# Substitutions in a minibinder against a bacterial mRNA interferase

The starting design was a 91-residue minibinder that sat against its target, a bacterial mRNA interferase, mainly through a short strand and two helices. All structures and binding effects described here were computed, not measured in a laboratory.

Target sequence: MIKRGEIYLVDWSPGRGSEQTGLRPALVLQNDTGNKFSTTTIVAAVTTTSGKTYPFQVHLEPDECGLSKPSTVLLEQILTVDKRRLVKKIGQIGPGKLYEVEKVIHNSLGLSF

Starting binder sequence: QPVGANPDEFAKQLSEDEYKAIIIVLKAVLGEPTEKEIESALDADKKLQKAAARLLKKNPKDKIAQDGMAMLKAFRKNFEAMLAAERAERQ

Modelled complex:
Amino acid sequence: MIKRGEIYLVDWSPGRGSEQTGLRPALVLQNDTGNKFSTTTIVAAVTTTSGKTYPFQVHLEPDECGLSKPSTVLLEQILTVDKRRLVKKIGQIGPGKLYEVEKVIHNSLGLSF
Amino acid sequence: QPVGANPDEFAKQLSEDEYKAIIIVLKAVLGEPTEKEIESALDADKKLQKAAARLLKKNPKDKIAQDGMAMLKAFRKNFEAMLAAERAERQ
């Protein structure tokens, strides 16, 4: 079962327009109840870190996520995908980093909960 | 088909009342909502879809509003499935 905080290779084929194809990493954001009962899940794109991490982004070291390279969660791009597009689990973040992700989303929108 | 949205850019186009609806929807997505919270999220999602429709009436090529509408429709399907599961377990 897909769980919140897991990182998957996601199949983007066919891409929307000409932009995105192939297998790309994404972090599962949707809660476990939604993942259990819905045909879709909600993810944020993950990419290899190539420079400065901006406020709407979260940095992941390899030992924090199980990926081989330093990576960045792009919280400006939240996506809904069919669960069947999640091809392979390639990592996972712990509760502390997941809490950081949640806080960044809320702070970026100017929200206080 | 994957549907993406930038929640920060969408929120900038909303009234304060519509902005409060985003809070309700995101809490349901990110947390473990009760049945009552799922119902509130469905109501909030409907309000946000009306807001997206308003923006698209003003500018049908508003990509932020287009992506927001598609995302909200996907969220609604998820909330409906979660609500149905919660109600089935009450029996």
């Amino acid at each position: 079962m897909i769980k919140r905080g897991e990182i998957y290779l996601v199949d983007w084929s066919p891409g929307r327009g000409s932009e995105q194809t192939g297998l790309r990493p994404a972090l599962v954001l949707q809660n476990d109840t939604g993942n259990k009962f819905s045909t879709t899940t909600i993810v944020a794109a993950v990419t290899t870190t190539s420079g400065k991490t901006y406020p709407f982004q979260v940095h992941l070291e390899p030992d924090e996520c199980g990926l081989s390279k330093p990576s960045t969660v792009l919280l400006e791009q939240i996506l809904t995908v069919d669960k069947r597009r999640l091809v392979k689990k390639i990592g996972q973040i712990g509760p502390g980093k997941l809490y950081e992700v949640e806080k960044v989303i809320h702070n970026s929108l100017g929200l206080s909960f | 088909q994957p549907v993406g949205a930038n929640p920060d850019e969408f929120a900038k186009q909303l009234s304060e009342d519509e902005y409060k609806a985003i809070i309700i929807v995101l809490k349901a997505v990110l947390g473990e909502p009760t049945e009552k919270e799922i119902e509130s999220a469905l109501d909030a999602d409907k309000k946000l879809q009306k807001a997206a429709a308003r923006l698209l009436k003003k500018n049908p090529k508003d990509k932020i509003a287009q992506d927001g509408m598609a995302m909200l429709k996907a969220f609604r399907k998820n909330f409906e499935a979660m609500l149905a599961a919660e109600r089935a377990e009450r029996q």

In the binder's strand, V3 and A5 formed backbone hydrogen bonds with target T80 and I78. Its second helix lay against target I105, L109, L111 and F113, and ended in hydrogen bonds to target N31. Its fourth helix ran from target I78 and L79, past S38, to F37. This design was the first baseline.

## Trial 1: L30K

Binder L30, at the end of the second helix, rested against target L29 and I105 while its backbone hydrogen-bonded to target R4. With lysine there, the design was predicted to bind more weakly.

The variant could not be placed reliably. A likely explanation is that a charged side chain suited these hydrophobic neighbours poorly.

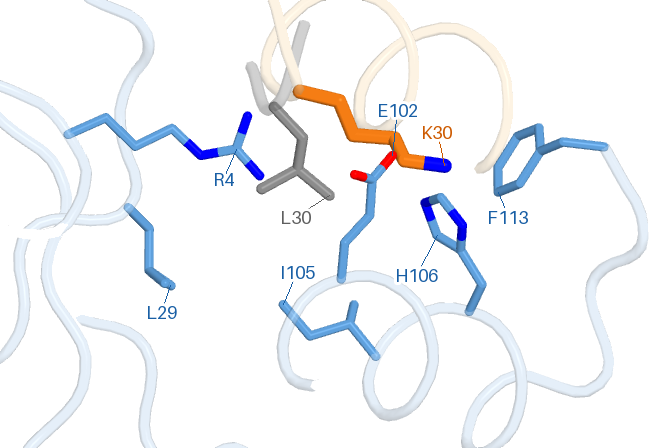
L30K laid onto the baseline pose, with the old side chain gray, the new one orange, and target residues including L29 and I105 blue. These views use one predicted model apiece and draw its polar contacts as dashes; the text goes by what most predictions agree on, which may be fewer bonds.

## Trial 2: G4V

Valine replaced G4, a residue of the binder's strand that only grazed target R16, I78 and L79. Predicted binding was essentially unchanged.

Valine generally suits strands, but no dependable pose emerged to show whether it found a partner. G4 stayed.

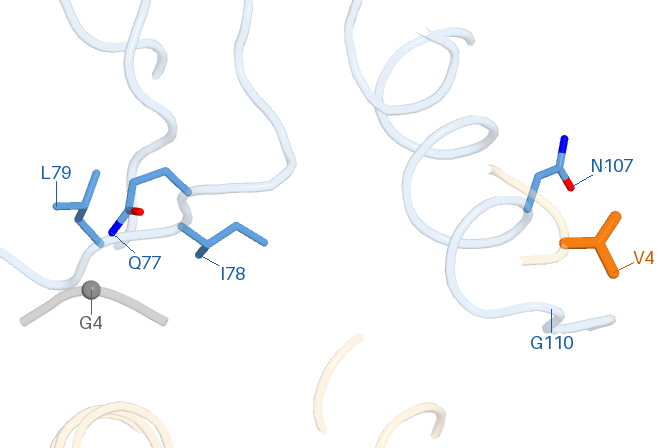
G4V superimposed on the baseline pose, near target Q77, I78 and L79.

## Trial 3: V3I and P7F

Binder V3 paired its backbone with target T80, and P7, in the first helix, leaned on target I78. Enlarging both was predicted to be tolerated, without benefit, and neither substitution was kept.

The binding geometry was uncertain, and a neutral pair can conceal opposing effects.

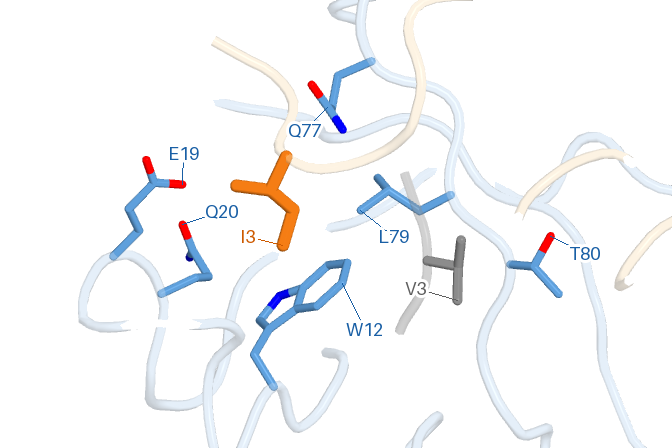
V3I from the double variant, overlaid on the baseline pose near target W12, L79 and T80.

## Trial 4: L30Y

This trial put tyrosine in place of the binder leucine that touched target L29 and I105. The predicted effect was neutral, so L30 remained.

There was no trustworthy pose. Still, comparison with lysine suggests that this site accepted a largely nonpolar ring more readily than a charge.

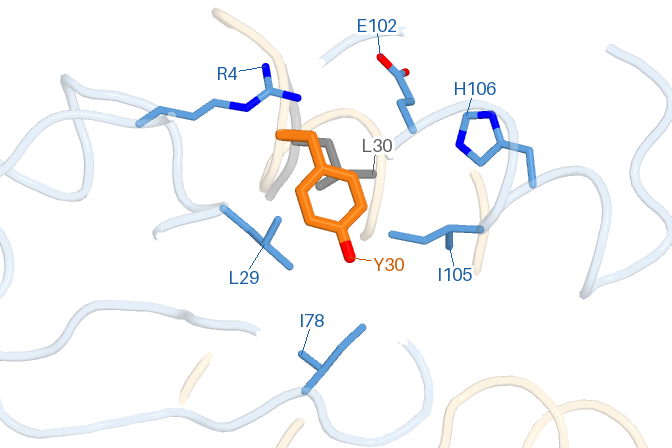
L30Y among target R4, L29, I105 and H106.

## Trial 5: N6F and L30Y

L30Y, at the position facing target L29 and I105, was now combined with phenylalanine at binder N6, a loop residue that lay against target E76. Together they were predicted to be damaging.

The model did not settle on a pose. Since L30Y alone was tolerated, the cost probably came from N6F or from the combination; an aromatic ring may have been a poor neighbour for the acidic E76.

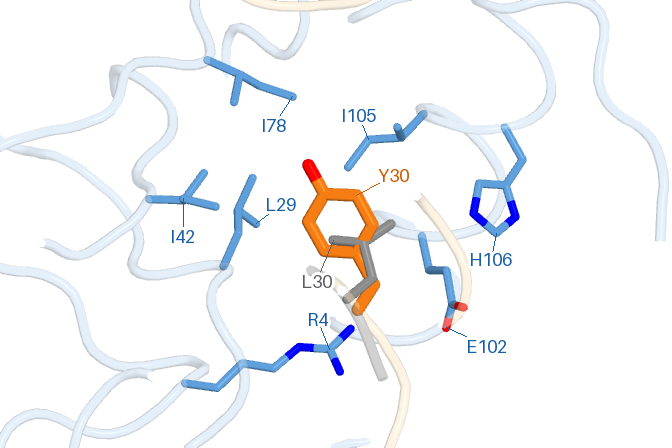
L30Y in the double variant, with target L29, I42 and I105.

## Trial 6: A74Y

Binder A74, in the fourth helix, touched target T80. Exchanging its methyl group for the much larger side chain of tyrosine made little difference to predicted binding.

The ring's contacts could not be assigned with confidence, and the baseline kept alanine.

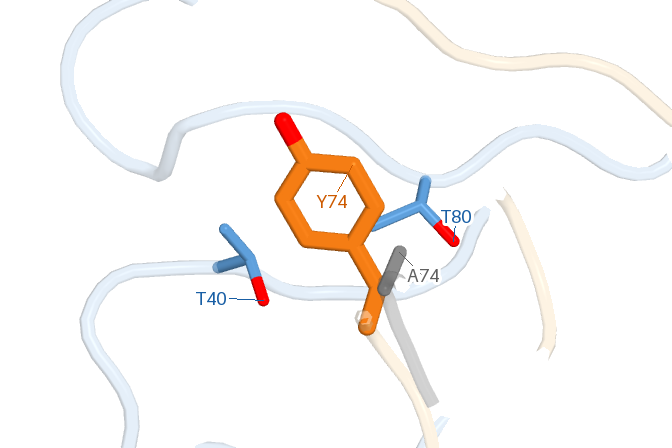
A74Y beside target T40 and T80.

## Trial 7: N78R

Further along that helix, binder N78 hydrogen-bonded to target Q30, S38 and T40. Substituting arginine had a negative predicted effect.

No reliable placement was obtained. Asparagine's compact amide both donates and accepts hydrogen bonds, and a long side chain that only donates probably could not reproduce that network.

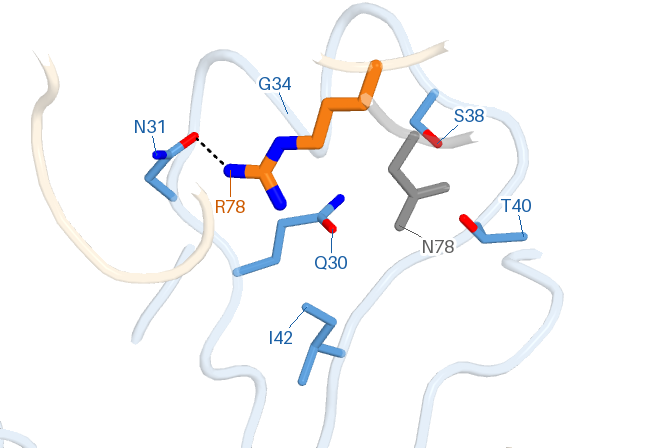
N78R with target Q30, S38 and T40.

## Trial 8: I23Y

Binder I23, in the second helix, nestled against target L111 and F113. Tyrosine was predicted to be tolerated but no better, so it was not adopted.

The ring touched target L111 and H106 but not F113, perhaps trading one contact for another of similar worth.

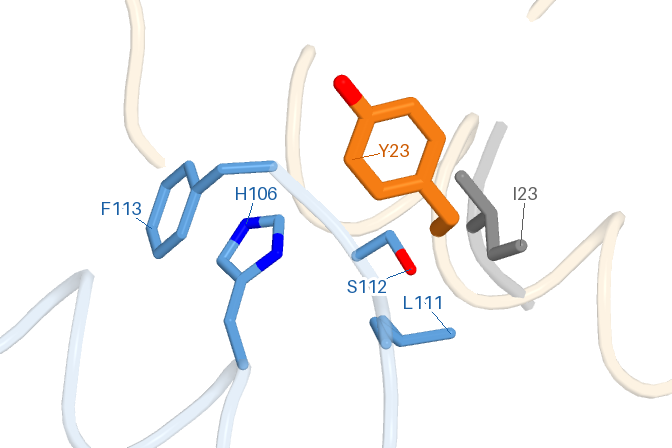
I23Y alongside target H106, L111 and F113.

## Trial 9: D8R

Binder D8, in the first helix, made only glancing contact with target S108 and L109. With arginine in its place, the design was predicted to bind far more tightly and became the baseline.

R8 lay against target S108 and hydrogen-bonded to its backbone. Elsewhere, binder M71 and F75 gained contact with target T80. Arginine's reach probably let it engage a carbonyl near the end of the target helix, where a negative aspartate would be less welcome.

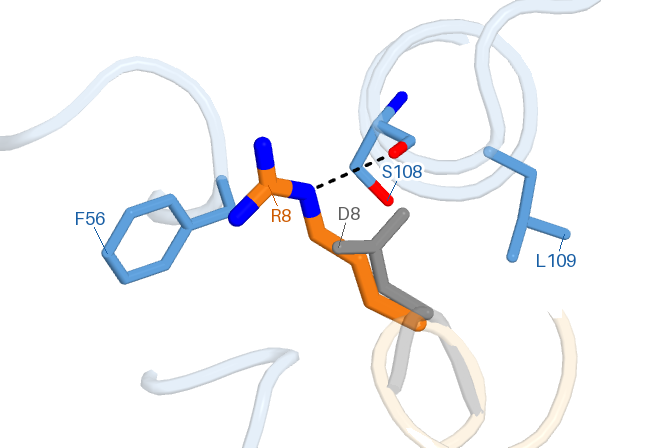
D8R near target F56, S108 and L109.

## Trial 10: Y19R

In the baseline carrying R8, binder Y19 of the second helix touched target L109 and L111 and hydrogen-bonded to the L109 backbone. Changing it to arginine was predicted to be advantageous, and the substitution was carried forward.

R19 only brushed target L109, while binder E32 gained contact with target N31. These contacts do not readily explain the improvement.

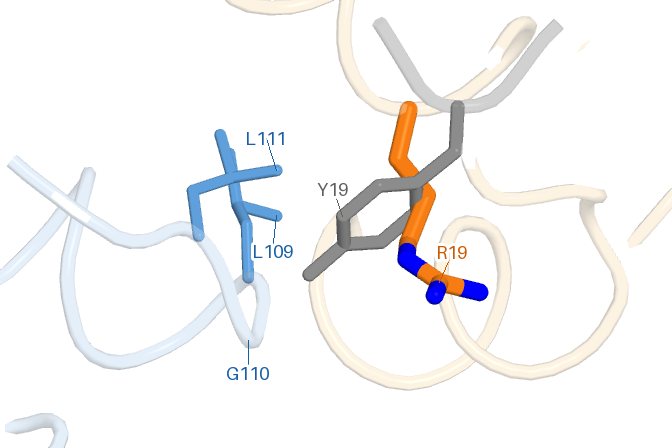
Y19R with target L109, G110 and L111.

## Trial 11: V3I

Binder V3, whose backbone bonded to target T80, became isoleucine, this time as a single substitution. The variant was predicted to bind about as tightly as the baseline, which was retained.

The same hydrogen bond persisted. An extra side-chain carbon presumably added little to an interaction between backbones.

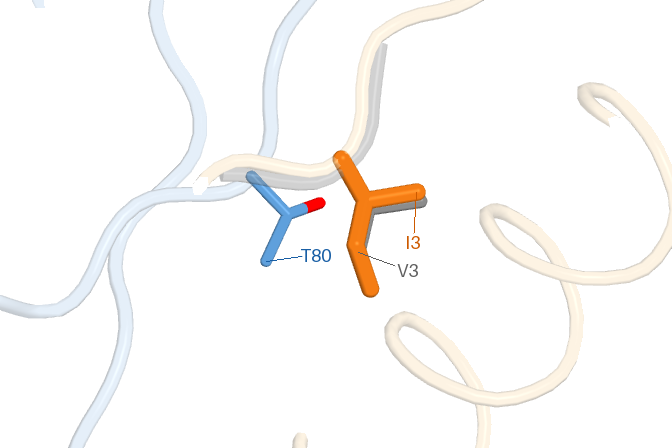
V3I opposite target T80.

## Trial 12: G4D

Aspartate was placed at binder G4, which scarcely reached target R16, I78 and L79. This was predicted to be damaging.

D4 pressed against target L79, and binder E32 lost its packing against target N31. Because valine had been tolerated on an earlier baseline, charge beside a hydrophobic residue seems a likelier problem than size alone.

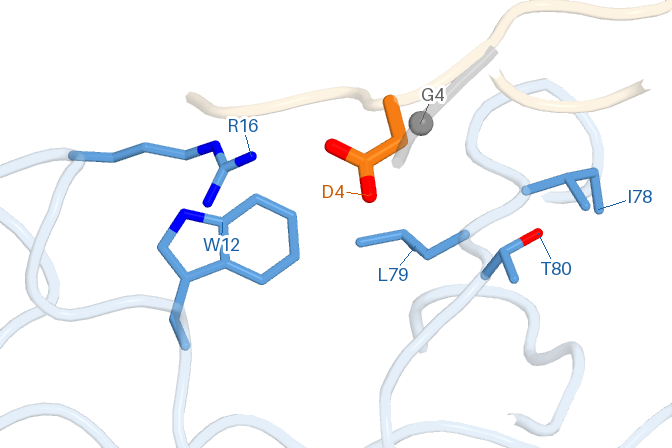
G4D among target R16, I78, L79 and T80.

## Trial 13: E86S

Binder E86, late in the fourth helix, just skimmed target T33. Shortening it to serine left predicted binding much the same, and the baseline stood.

S86 had no consistent target partner, while binder P7 picked up contact with target E76. The glutamate had apparently contributed little in this setting.

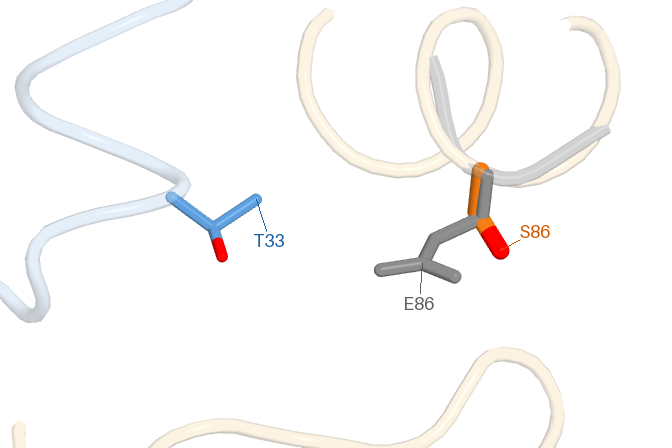
E86S near target T33.

## Trial 14: E32K and A74L

Binder E32, in a loop, touched target N31 and hydrogen-bonded to target T33 and the backbone of target D32, despite that residue's like charge. Binder A74 rested on target T80. With lysine and leucine at these respective positions, the design was predicted to bind more weakly.

K32 held no steady contact, whereas L74 still touched T80. Binder L30 and F75 also lost their packing against target I105 and T80, respectively. The lost hydrogen bonds may have outweighed any relief of repulsion, but leucine's bulk could also have contributed, and neither substitution was tried alone.

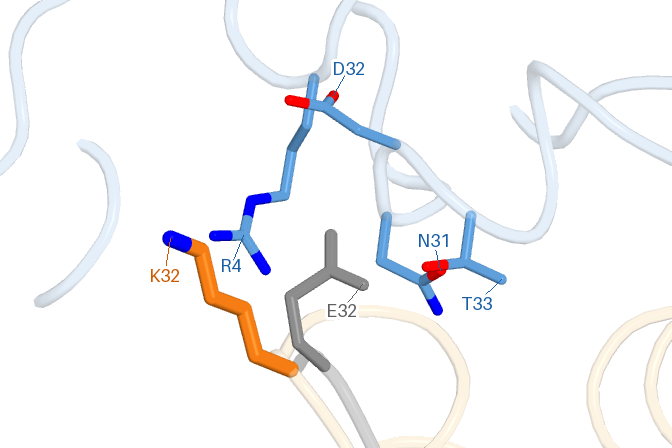
E32K from the double variant, with target N31, D32 and T33.

## Trial 15: A85G

Binder A85, in the fourth helix, set its methyl group against target F37. The predicted effect of trimming it to glycine was positive, and G85 joined R8 and R19 in the baseline.

G85 hardly met F37, but binder E86 now lay against target T33 and F37, and binder E32 against target D32. Glycine usually costs helix stability; here the extra room may have let neighbouring residues settle closer.

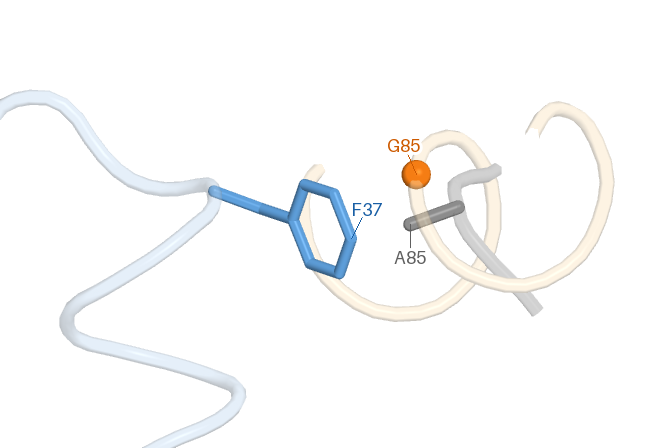
A85G beside target F37.

## Trial 16: G31R and E86L

Binder G31, in the loop after the second helix, hydrogen-bonded through its backbone to target N31, and binder E86 now touched target T33 and F37. Replacing them with arginine and leucine, respectively, was predicted to be advantageous, and both were kept.

R31 preserved the backbone bond and added a salt bridge to target E102. L86 stayed against T33 and F37, plausibly suiting the aromatic ring better than a carboxylate did. Either substitution, or both, could account for the gain.

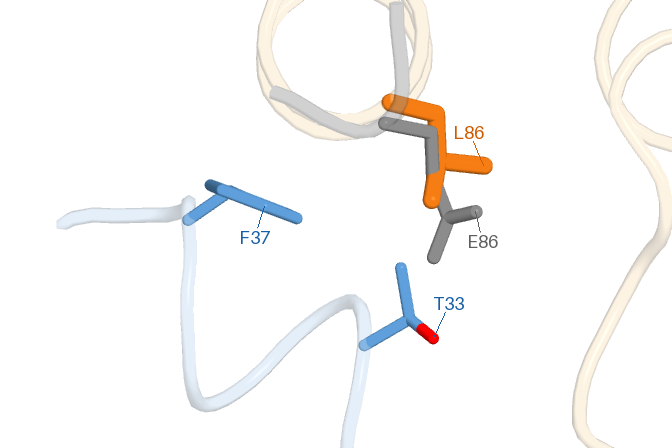
E86L from the double variant, against target T33 and F37.

## The best design

The highest-ranked variant carried D8R, Y19R, G31R, A85G and E86L. It was predicted to bind far more tightly than the start, and its interface was modelled with confidence.

Final binder sequence: QPVGANPREFAKQLSEDERKAIIIVLKAVLREPTEKEIESALDADKKLQKAAARLLKKNPKDKIAQDGMAMLKAFRKNFEAMLAGLRAERQ

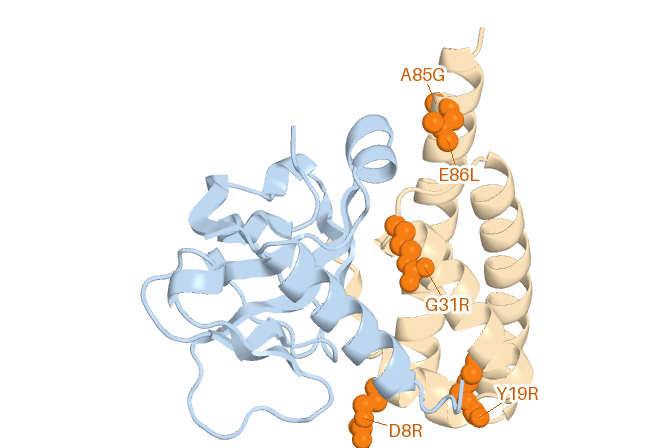
The whole final complex, with the target pale blue, the binder pale orange and the side chains that differ from the start as orange spheres.

## What this target wants from a binder

The predictions favored an interface built on backbone pairing from binder positions 3 and 5 to target T80 and I78, supported by hydrophobic side chains at binder positions 22, 23, 29, 30, 71 and 75. Binder N78 supplied a compact polar group for target Q30 and T40.

The largest predicted gain came from arginine at binder position 8, which lay against target F56 and S108 in the final model. Arginine was also favored at 19, for unclear reasons, as was glycine at 85 beside target F37. Arginine at 31, reaching target E102, and leucine at 86 were favored as a pair.

The predictions argued against aspartate at binder position 4 and lysine at 30, both charges beside hydrophobic target residues, and against arginine at 78. They also disfavored N6F with L30Y and E32K with A74L. Simply adding uncharged bulk at binder positions 3, 4, 23, 30 or 74 brought no predicted benefit.